# Redesigning a minibinder for a winged helix-turn-helix regulator

The target is a winged helix-turn-helix transcriptional regulator from Acidithiobacillaceae, possibly one domain of the full protein.

Target sequence: MKKTAPSPDTSVAAETCLVRCFHPLEINRVRKHLKADGVHLAAAADRFKALGNVKRLTILQALRVTELCVCDIAHLLGLSVAATSQQLRQLRSQGWVVTRSDGKMVYCQLSKTAPLRDLDAVLQLLDSTHVSAPHPVPDTELGDADA

Starting binder, 64 residues: SPEYYNDFMDFMDAAFDILGGGDDDDDDDSLSPELRRVIEEGYRLYQENYEEFMRYFRELLARA

Structure prediction before any mutation:
């Protein structure tokens, strides 16, 4: 658990700037705003990181259909169990999936609190313009020889 | 629930923590050969012989 540990974000390095600061009053105002939102921004970035990967999106969409064991997910993705487990670790850490063991198999399913609205939003973007074949070349060049 | 364990995923988390890696790479090539071997062996043991899996897990933890 890193969020409340006394391990502050040392990247802030509040004592010095690596680059000249031209607008100190504006920067101070921005820092106050970012400090209030800092936890939310990190959590948001982590959530979207899970969605920025085709293998993880494939897993999430498959798990909307049914829970799957880790070996079947590996088969679906064409990956080793190790590589599949790496993807599941990322999804689990960000709250997308939960796992359970039932003796010899590890099963994975969507978390009840998975942010599926965010997943749907990403899929809507992919559906709109970048998946299908481009519009065919118009037949006007074929239908009218040189008129 | 006593019939639901995450012990293989706990093993995986330990392997990543101890052997390094865990970067969010999109393919099999992102895992070091050692990390891949350890996870694959752990999974094989998990499916085939739980007592040996737990011994392997404890050996991994001892490397930390």
């Amino acid at each position: 658990m890193k969020k409340t540990a006394p391990s502050p974000d040392t990247s802030v390095a509040a004592e010095t700037c690596l680059v000249r600061c031209f607008h100190p009053l504006e920067i101070n105002r921005v820092r106050k705003h970012l400090k209030a939102d800092g936890v939310h921004l990190a959590a948001a970035a982590d959530r979207f990181k899970a969605l920025g990967n085709v293998k993880r999106l494939t897993i999430l969409q498959a798990l909307r259909v049914t829970e799957l064991c880790v070996c079947d997910i590996a088969h679906l993705l064409g990956l080793s169990v190790a590589a599949t487990s790496q993807q599941l670790r990322q999804l689990r850490s960000q709250g997308w999936v939960v796992t359970r063991s039932d003796g010899k198999m590890v099963y994975c399913q969507l978390s009840k609190t998975a942010p599926l609205r965010d997943l749907d939003a990403v899929l809507q973007l992919l559906d709109s313009t970048h998946v299908s074949a481009p519009h065919p070349v118009p037949d006007t060049e074929l239908g009218d020889a040189d008129a | 629930s006593p019939e639901y364990y995450n012990d293989f995923m706990d093993f995986m988390d330990a392997a990543f923590d101890i052997l390094g890696g865990g970067d969010d790479d999109d393919d099999d090539d992102s895992l070091s050969p050692e990390l891949r071997r350890v996870i694959e062996e752990g999974y094989r043991l998990y499916q085939e012989n739980y007592e040996e899996f737990m011994r392997y897990f404890r050996e991994l933890l001892a490397r930390a």

The site centers on the target's helix from Val81 to Arg92. Nearby are Arg56, Val70 and Cys71 in other helices, and a strand-and-loop stretch from Thr99 to Val106. The binder approaches mainly with its first two helices and the aspartate-rich loop between them.

All structures and binding changes here come from a computational model that assesses predicted interfaces, so nothing is measured. Each trial modifies the best design so far, called the reference, and is compared with it. Every changed residue belongs to the binder.

## Trial 1: Asp26Asn

Asp26Asn is expected to make little difference, so the reference stays. In the binder's loop, Asp26 hydrogen-bonds to the target's Asn53, whereas the neutral amide only grazes Gly52, Asn53 and Arg56. That bond appears dispensable.

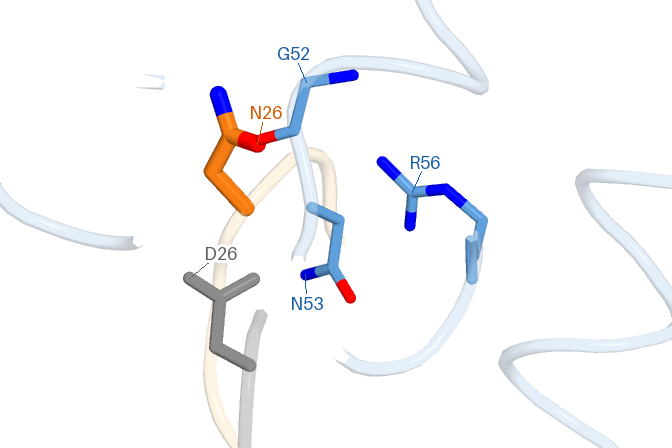
Asp26Asn near the target's Gly52, Asn53 and Arg56, with the old binder laid onto the new pose; close-ups show old side chains gray, new ones orange and target residues blue. In every panel, a dashed line is a polar contact in that particular model; a bond that most other predictions lack is treated as absent in the text.

## Trial 2: Tyr46Phe

Tyr46Phe should neither help nor hurt, and is not kept. Tyr46, in the second helix, rests against the target's Lys104, Met105 and Val106. Phenylalanine retains the ring, but the variant's placement is too uncertain to say whether those contacts survive.

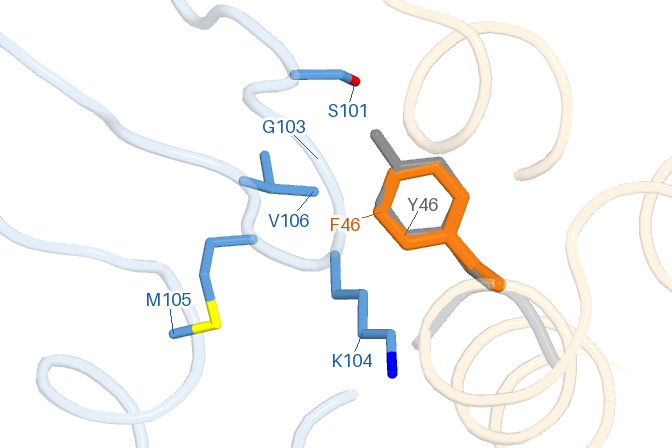
Tyr46Phe with the target's Ser101 and Gly103 to Val106.

## Trial 3: Phe8Tyr and Gly21Pro

Phe8Tyr with Gly21Pro is expected to help, and becomes the reference. Position 8, in the first helix, still meets the target's Val106, and its new hydroxyl allows a hydrogen bond to Ser85. Loop position 21 makes no lasting contact either way, though proline may stiffen the chain. The binder also shifts, forming new loop hydrogen bonds while its Asp17 loses a salt bridge to the target's Arg89. Neither change can take sole credit.

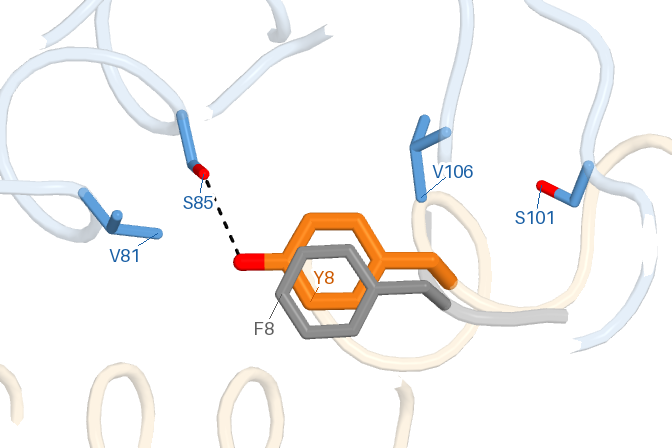
Phe8Tyr with the target's Val81, Ser85, Ser101 and Val106.

## Trial 4: Asp7Asn and Met9Lys

Together, Asp7Asn and Met9Lys are expected to hurt, and are dropped. Asp7 hydrogen-bonds to the target's Ser101, while Met9 nestles against Leu88, Arg92 and Thr99. The variant cannot be placed reliably, but a positive charge between a leucine and an arginine is a plausible liability.

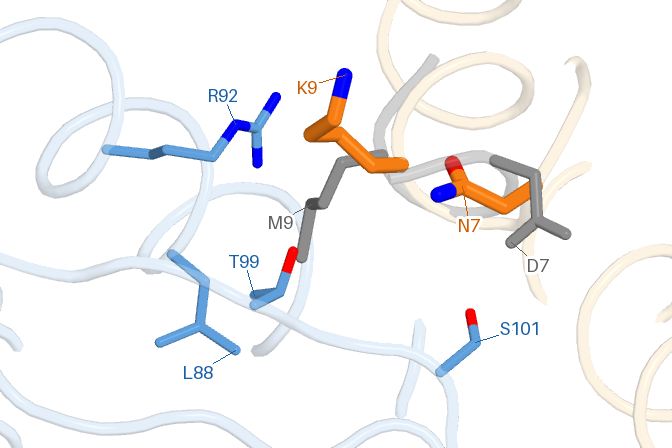
Met9Lys and Asp7Asn with the target's Leu88, Arg92, Thr99 and Ser101.

## Trial 5: Tyr8Phe and Tyr46Ile

Tyr8Phe plus Tyr46Ile is also expected to hurt, leaving the reference in place. Position 8 gives up the hydroxyl that bonds to the target's Ser85. Position 46 loses both its ring and the hydroxyl that now reaches Ser101 and the Gly103 backbone. With the new pose uncertain, either loss could be responsible.

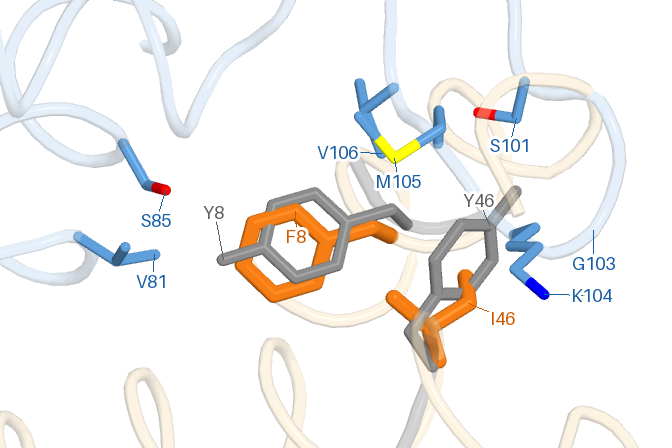
Tyr46Ile and Tyr8Phe, laid onto the earlier pose, near the target's Val81, Ser85, Ser101 and Val106.

## Trial 6: Ile39Ser

On its own, Ile39Ser is expected to hurt, so isoleucine stays. This second-helix residue covers the target's Ala82. No dependable pose emerges for the variant, but a small, polar serine probably offers less to that methyl group and to the binder's own core.

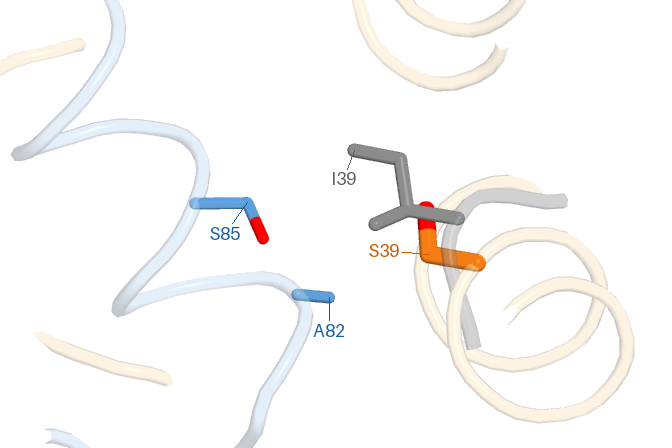
Ile39Ser with the target's Ala82 and Ser85.

## Trial 7: Asp10Arg, Phe16Trp, Tyr43Arg and Tyr46Glu

Combining Asp10Arg, Phe16Trp, Tyr43Arg and Tyr46Glu is expected to hurt badly, and none is kept. In the reference, Asp10 just brushes the target's Arg92, Phe16 lies against Gln86 and Arg89, and Tyr43 covers Val70, Cys71 and Val81. Replacing both tyrosines with charged residues likely spoils nonpolar packing, and tryptophan may crowd its site. The variant's position is unresolved, so these remain guesses.

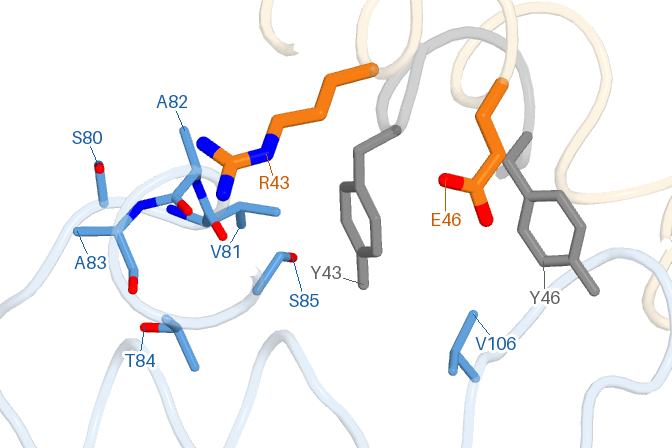
Tyr46Glu and Tyr43Arg, laid onto the earlier pose, near the target's Ser80 to Ser85 and Val106.

## Trial 8: Asn6Ile, Tyr8Lys, Asp13Ser and Asp28Leu

Asn6Ile, Tyr8Lys, Asp13Ser and Asp28Leu are together expected to hurt severely, and are discarded. They remove the Tyr8 ring, Asn6's hydrogen bond to the target's Thr99, and the salt bridges from Asp13 to Arg89 and Arg92 and from Asp28 to Arg56. Losing acids opposite arginines is probably costly, though no trustworthy pose supports this.

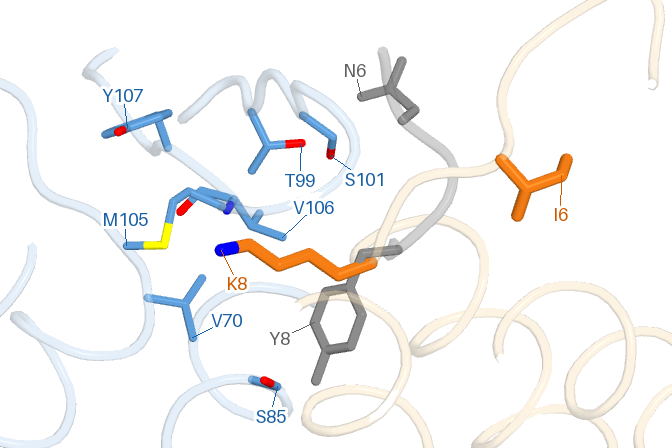
Tyr8Lys and Asn6Ile, laid onto the earlier pose, with target residues including Ser85, Thr99 and Val106.

## Trial 9: Asp24Pro

The single change Asp24Pro is expected to help, giving a new reference. Asp24 has no persistent partner, whereas proline leans on the target's Gln86 and accepts a backbone hydrogen bond from Gln87. The pose moves: the binder's Asp17 regains the target's Arg89 and Asp25 pairs with Arg56, while hydrogen bonds from binder residues 28 and 29 disappear. Proline's restricted backbone may favor a loop shape that fits better.

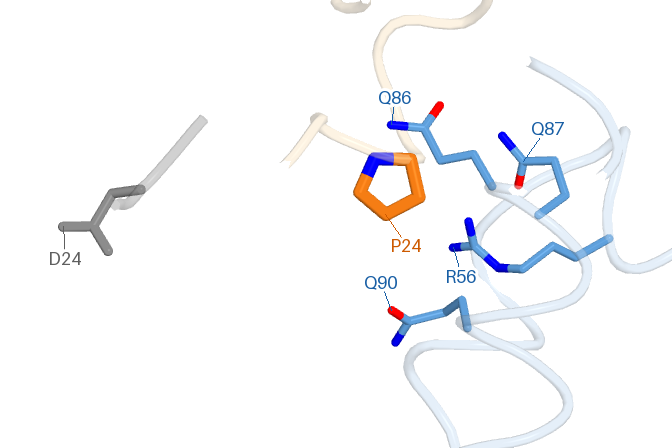
Asp24Pro, with the old binder laid onto the new pose, beside the target's Arg56, Gln86, Gln87 and Gln90.

## Trial 10: Asp26Gly, Ile39Val, Tyr43Phe and Tyr46Phe

As a group, Asp26Gly, Ile39Val, Tyr43Phe and Tyr46Phe are expected to help, and all are carried forward. Gly26 gains a backbone hydrogen bond to the target's Gln87, where the aspartate had no regular contact. Val39 still covers Ala82. Phe43 keeps Val70, Cys71 and Val81, and Phe46 keeps Lys104 and Val106, although both lose their hydroxyl bonds. The rings may therefore matter more than the hydroxyls, but the source of the gain is not isolated.

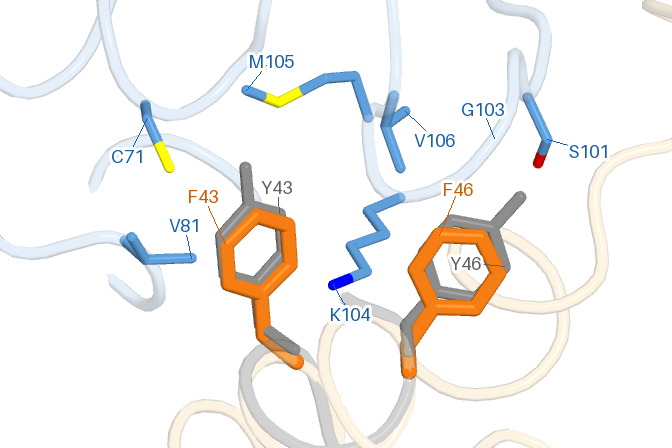
Tyr46Phe and Tyr43Phe with target residues including Cys71, Val81, Lys104 and Val106.

## Trial 11: Met9His and Gln47Tyr

Met9His with Gln47Tyr is expected to hurt greatly, and the reference stands. His9 adds a hydrogen bond to the target's Thr99 but loses methionine's contact with Val106. Tyr47 trades glutamine's bond to the Lys104 backbone for one to the Val106 backbone. Elsewhere, the binder's Met12 and Glu40 lose contacts. Rigid rings may fit worse than flexible chains here, though the contacts do not fully explain so large a drop.

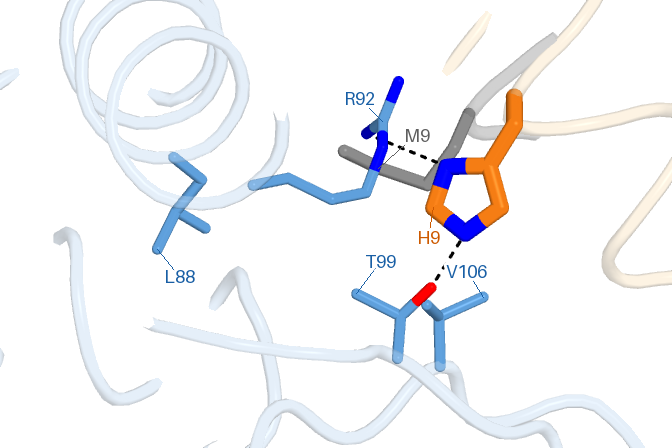
Met9His with the target's Leu88, Arg92, Thr99 and Val106.

## Trial 12: Tyr4Arg and Asp7Pro

Little effect is expected from Tyr4Arg and Asp7Pro, and they are not adopted. Both lie near the binder's N-terminus. Position 4 holds no stable contact and position 7 only skims the target's Ser101, before and after, which likely explains the tolerance.

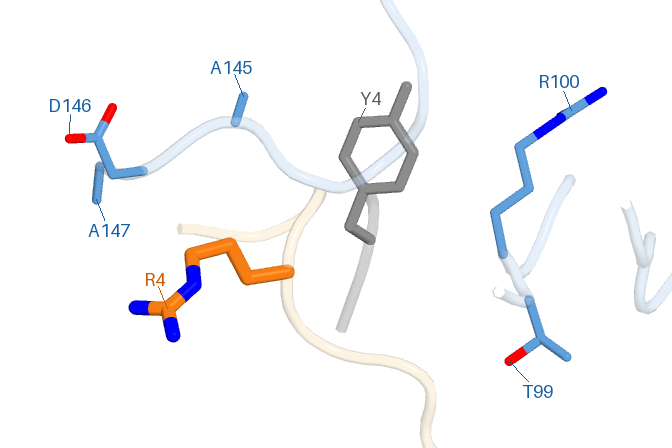
Tyr4Arg with the target's Thr99, Arg100 and Ala145 to Ala147.

## Trial 13: Pro2Ser, Tyr8Leu and Phe43Leu

Pro2Ser, Tyr8Leu and Phe43Leu are expected to hurt substantially, so all are set aside. Position 2 stays free of lasting contacts. Leu8 still touches the target's Val106 but cannot bond to Ser85, and Leu43 no longer reaches Val70. The binder's Glu40 also loses hydrogen bonds. Being nonpolar is apparently not enough at one or both aromatic positions.

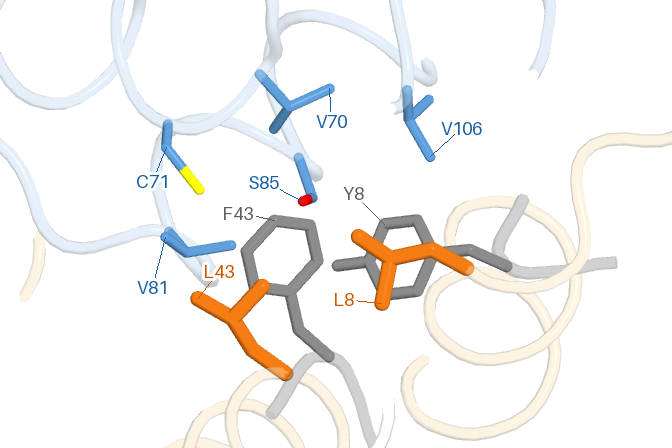
Phe43Leu and Tyr8Leu with the target's Val70, Cys71, Val81, Ser85 and Val106.

## Trial 14: Asp25Gln and Glu40Gln

The pair Asp25Gln and Glu40Gln is expected to hurt, and is not retained. Gln25 forfeits the salt bridge to the target's Arg56 and merely grazes Lys49. Gln40 keeps glutamate's bonds to the Val81 and Ala82 backbone but loses Ser80. The missing charge pair is a reasonable suspect, though it is not tested alone.

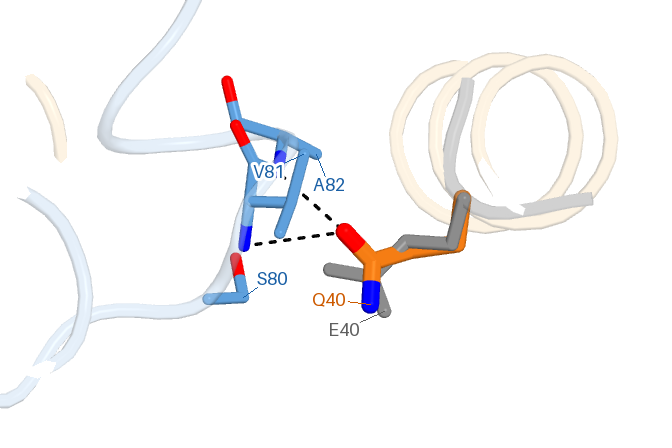
Glu40Gln with the target's Ser80, Val81 and Ala82.

## Trial 15: Pro24Gly

Pro24Gly is expected to hurt, so proline remains. In the reference, Pro24 lies against the target's Gln90 and its backbone bonds to Arg56 and Gln87. Glycine sustains none of this, and the binder's Gly22, Asp25 and Asp27 lose contacts too. Since proline outperforms both aspartate and glycine, it probably organizes the surrounding loop.

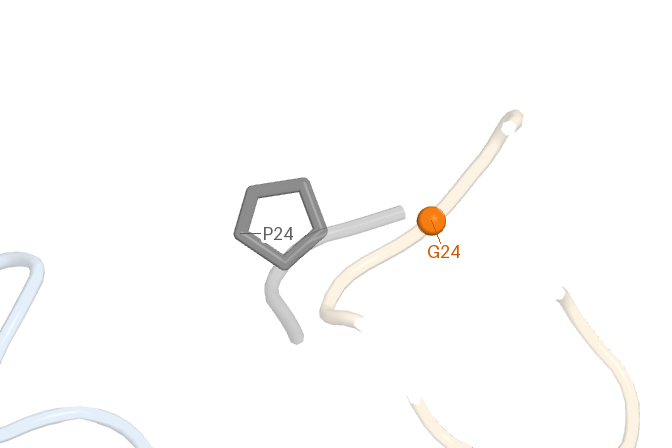
Pro24Gly, with the old binder laid onto the new pose and no target residue close enough to draw.

## Trial 16: Met12Ala, Glu40Asn and Tyr50Arg

Met12Ala, Glu40Asn and Tyr50Arg are jointly expected to help, and form the new reference. Ala12 gives up most of methionine's packing on the target's Ser85 and Arg89, while the binder's Asp13 settles against Arg89. Asn40 retains only the bond to the Ala82 backbone. In the third helix, Arg50 reaches the target's Gly103 backbone, where tyrosine had no firm contact. That bond may contribute, but with so much lost, the contacts explain the gain only partly.

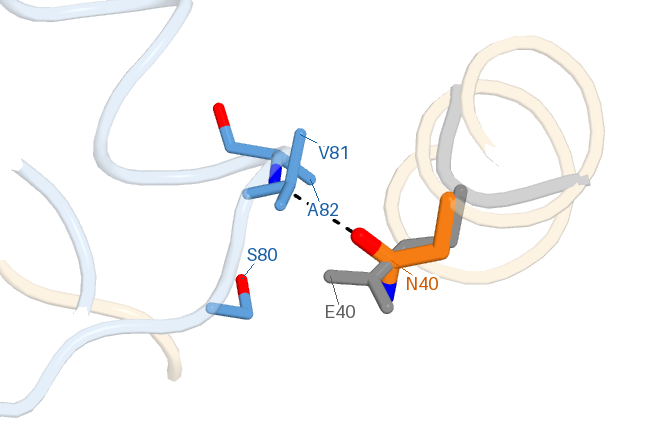
Glu40Asn with the target's Ser80, Val81 and Ala82.

## Trial 17: Val39Asn and Phe46Tyr

Val39Asn with Phe46Tyr is expected to hurt, and is left out. Asn39 still touches the target's Ala82, and Tyr46 restores a bond to Ser101, but the binder's Asp13 loses its salt bridge to Arg89. The earlier serine result makes polarity at position 39 a likely cause, though the two changes are not separated here.

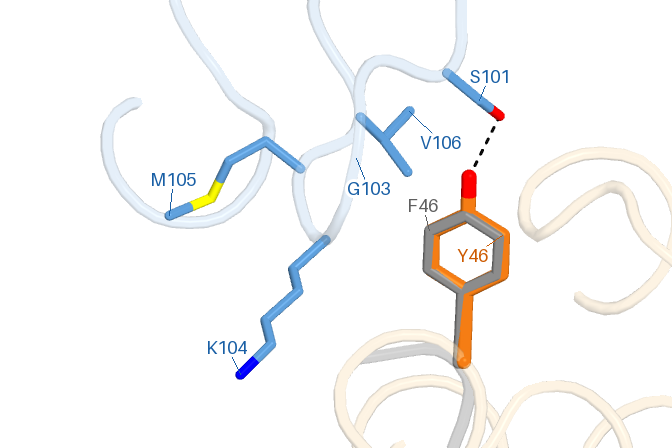
Phe46Tyr with the target's Ser101 and Gly103 to Val106.

## The resulting design

The best design comes from trial 16. It has a confidently modelled interface and is predicted to bind far better than the start. It carries Phe8Tyr, Met12Ala, Gly21Pro, Asp24Pro, Asp26Gly, Ile39Val, Glu40Asn, Tyr43Phe, Tyr46Phe and Tyr50Arg.

Final sequence: SPEYYNDYMDFADAAFDILGPGDPDGDDDSLSPELRRVVNEGFRLFQENREEFMRYFRELLARA

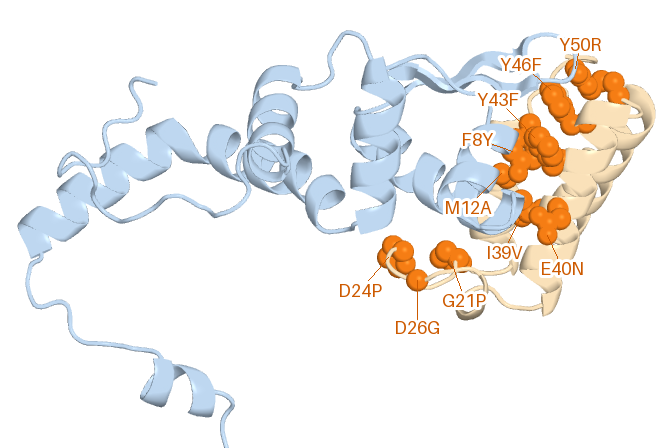
The whole final complex, with the target pale blue, the binder pale orange and side chains that differ from the start as orange spheres.

## What this target wants from a binder

The predictions favor aromatic and nonpolar side chains along the binder's helices. Tyr8 spans the target's Ser85 and Val106, Phe16 lies along Ser85, Gln86 and Arg89, and Phe43 covers Val70, Cys71 and Val81. Position 46 accepts phenylalanine or tyrosine against the target's Val106. Flexible methionine suits position 9, and valine or isoleucine suits position 39.

They also favor acids facing the target's arginines: binder Asp13 and Asp17 at Arg89, Asp13 also at Arg92, and Asp25 at Arg56. In the binder's loop, Pro24 appears to arrange backbone bonds to the target's Arg56, Gln86 and Gln87. Polar side chains at binder positions 40, 47 and 50 reach the target's backbone.

The predictions disfavor glycine at binder position 24, polar residues at 9 or 39, nonaromatic residues at 8, 43 or 46, and removal of the acids at 13 or 25. The firmest evidence concerns positions 24 and 39, where single changes alter the outcome; the other preferences rest largely on combined changes and modelled contacts.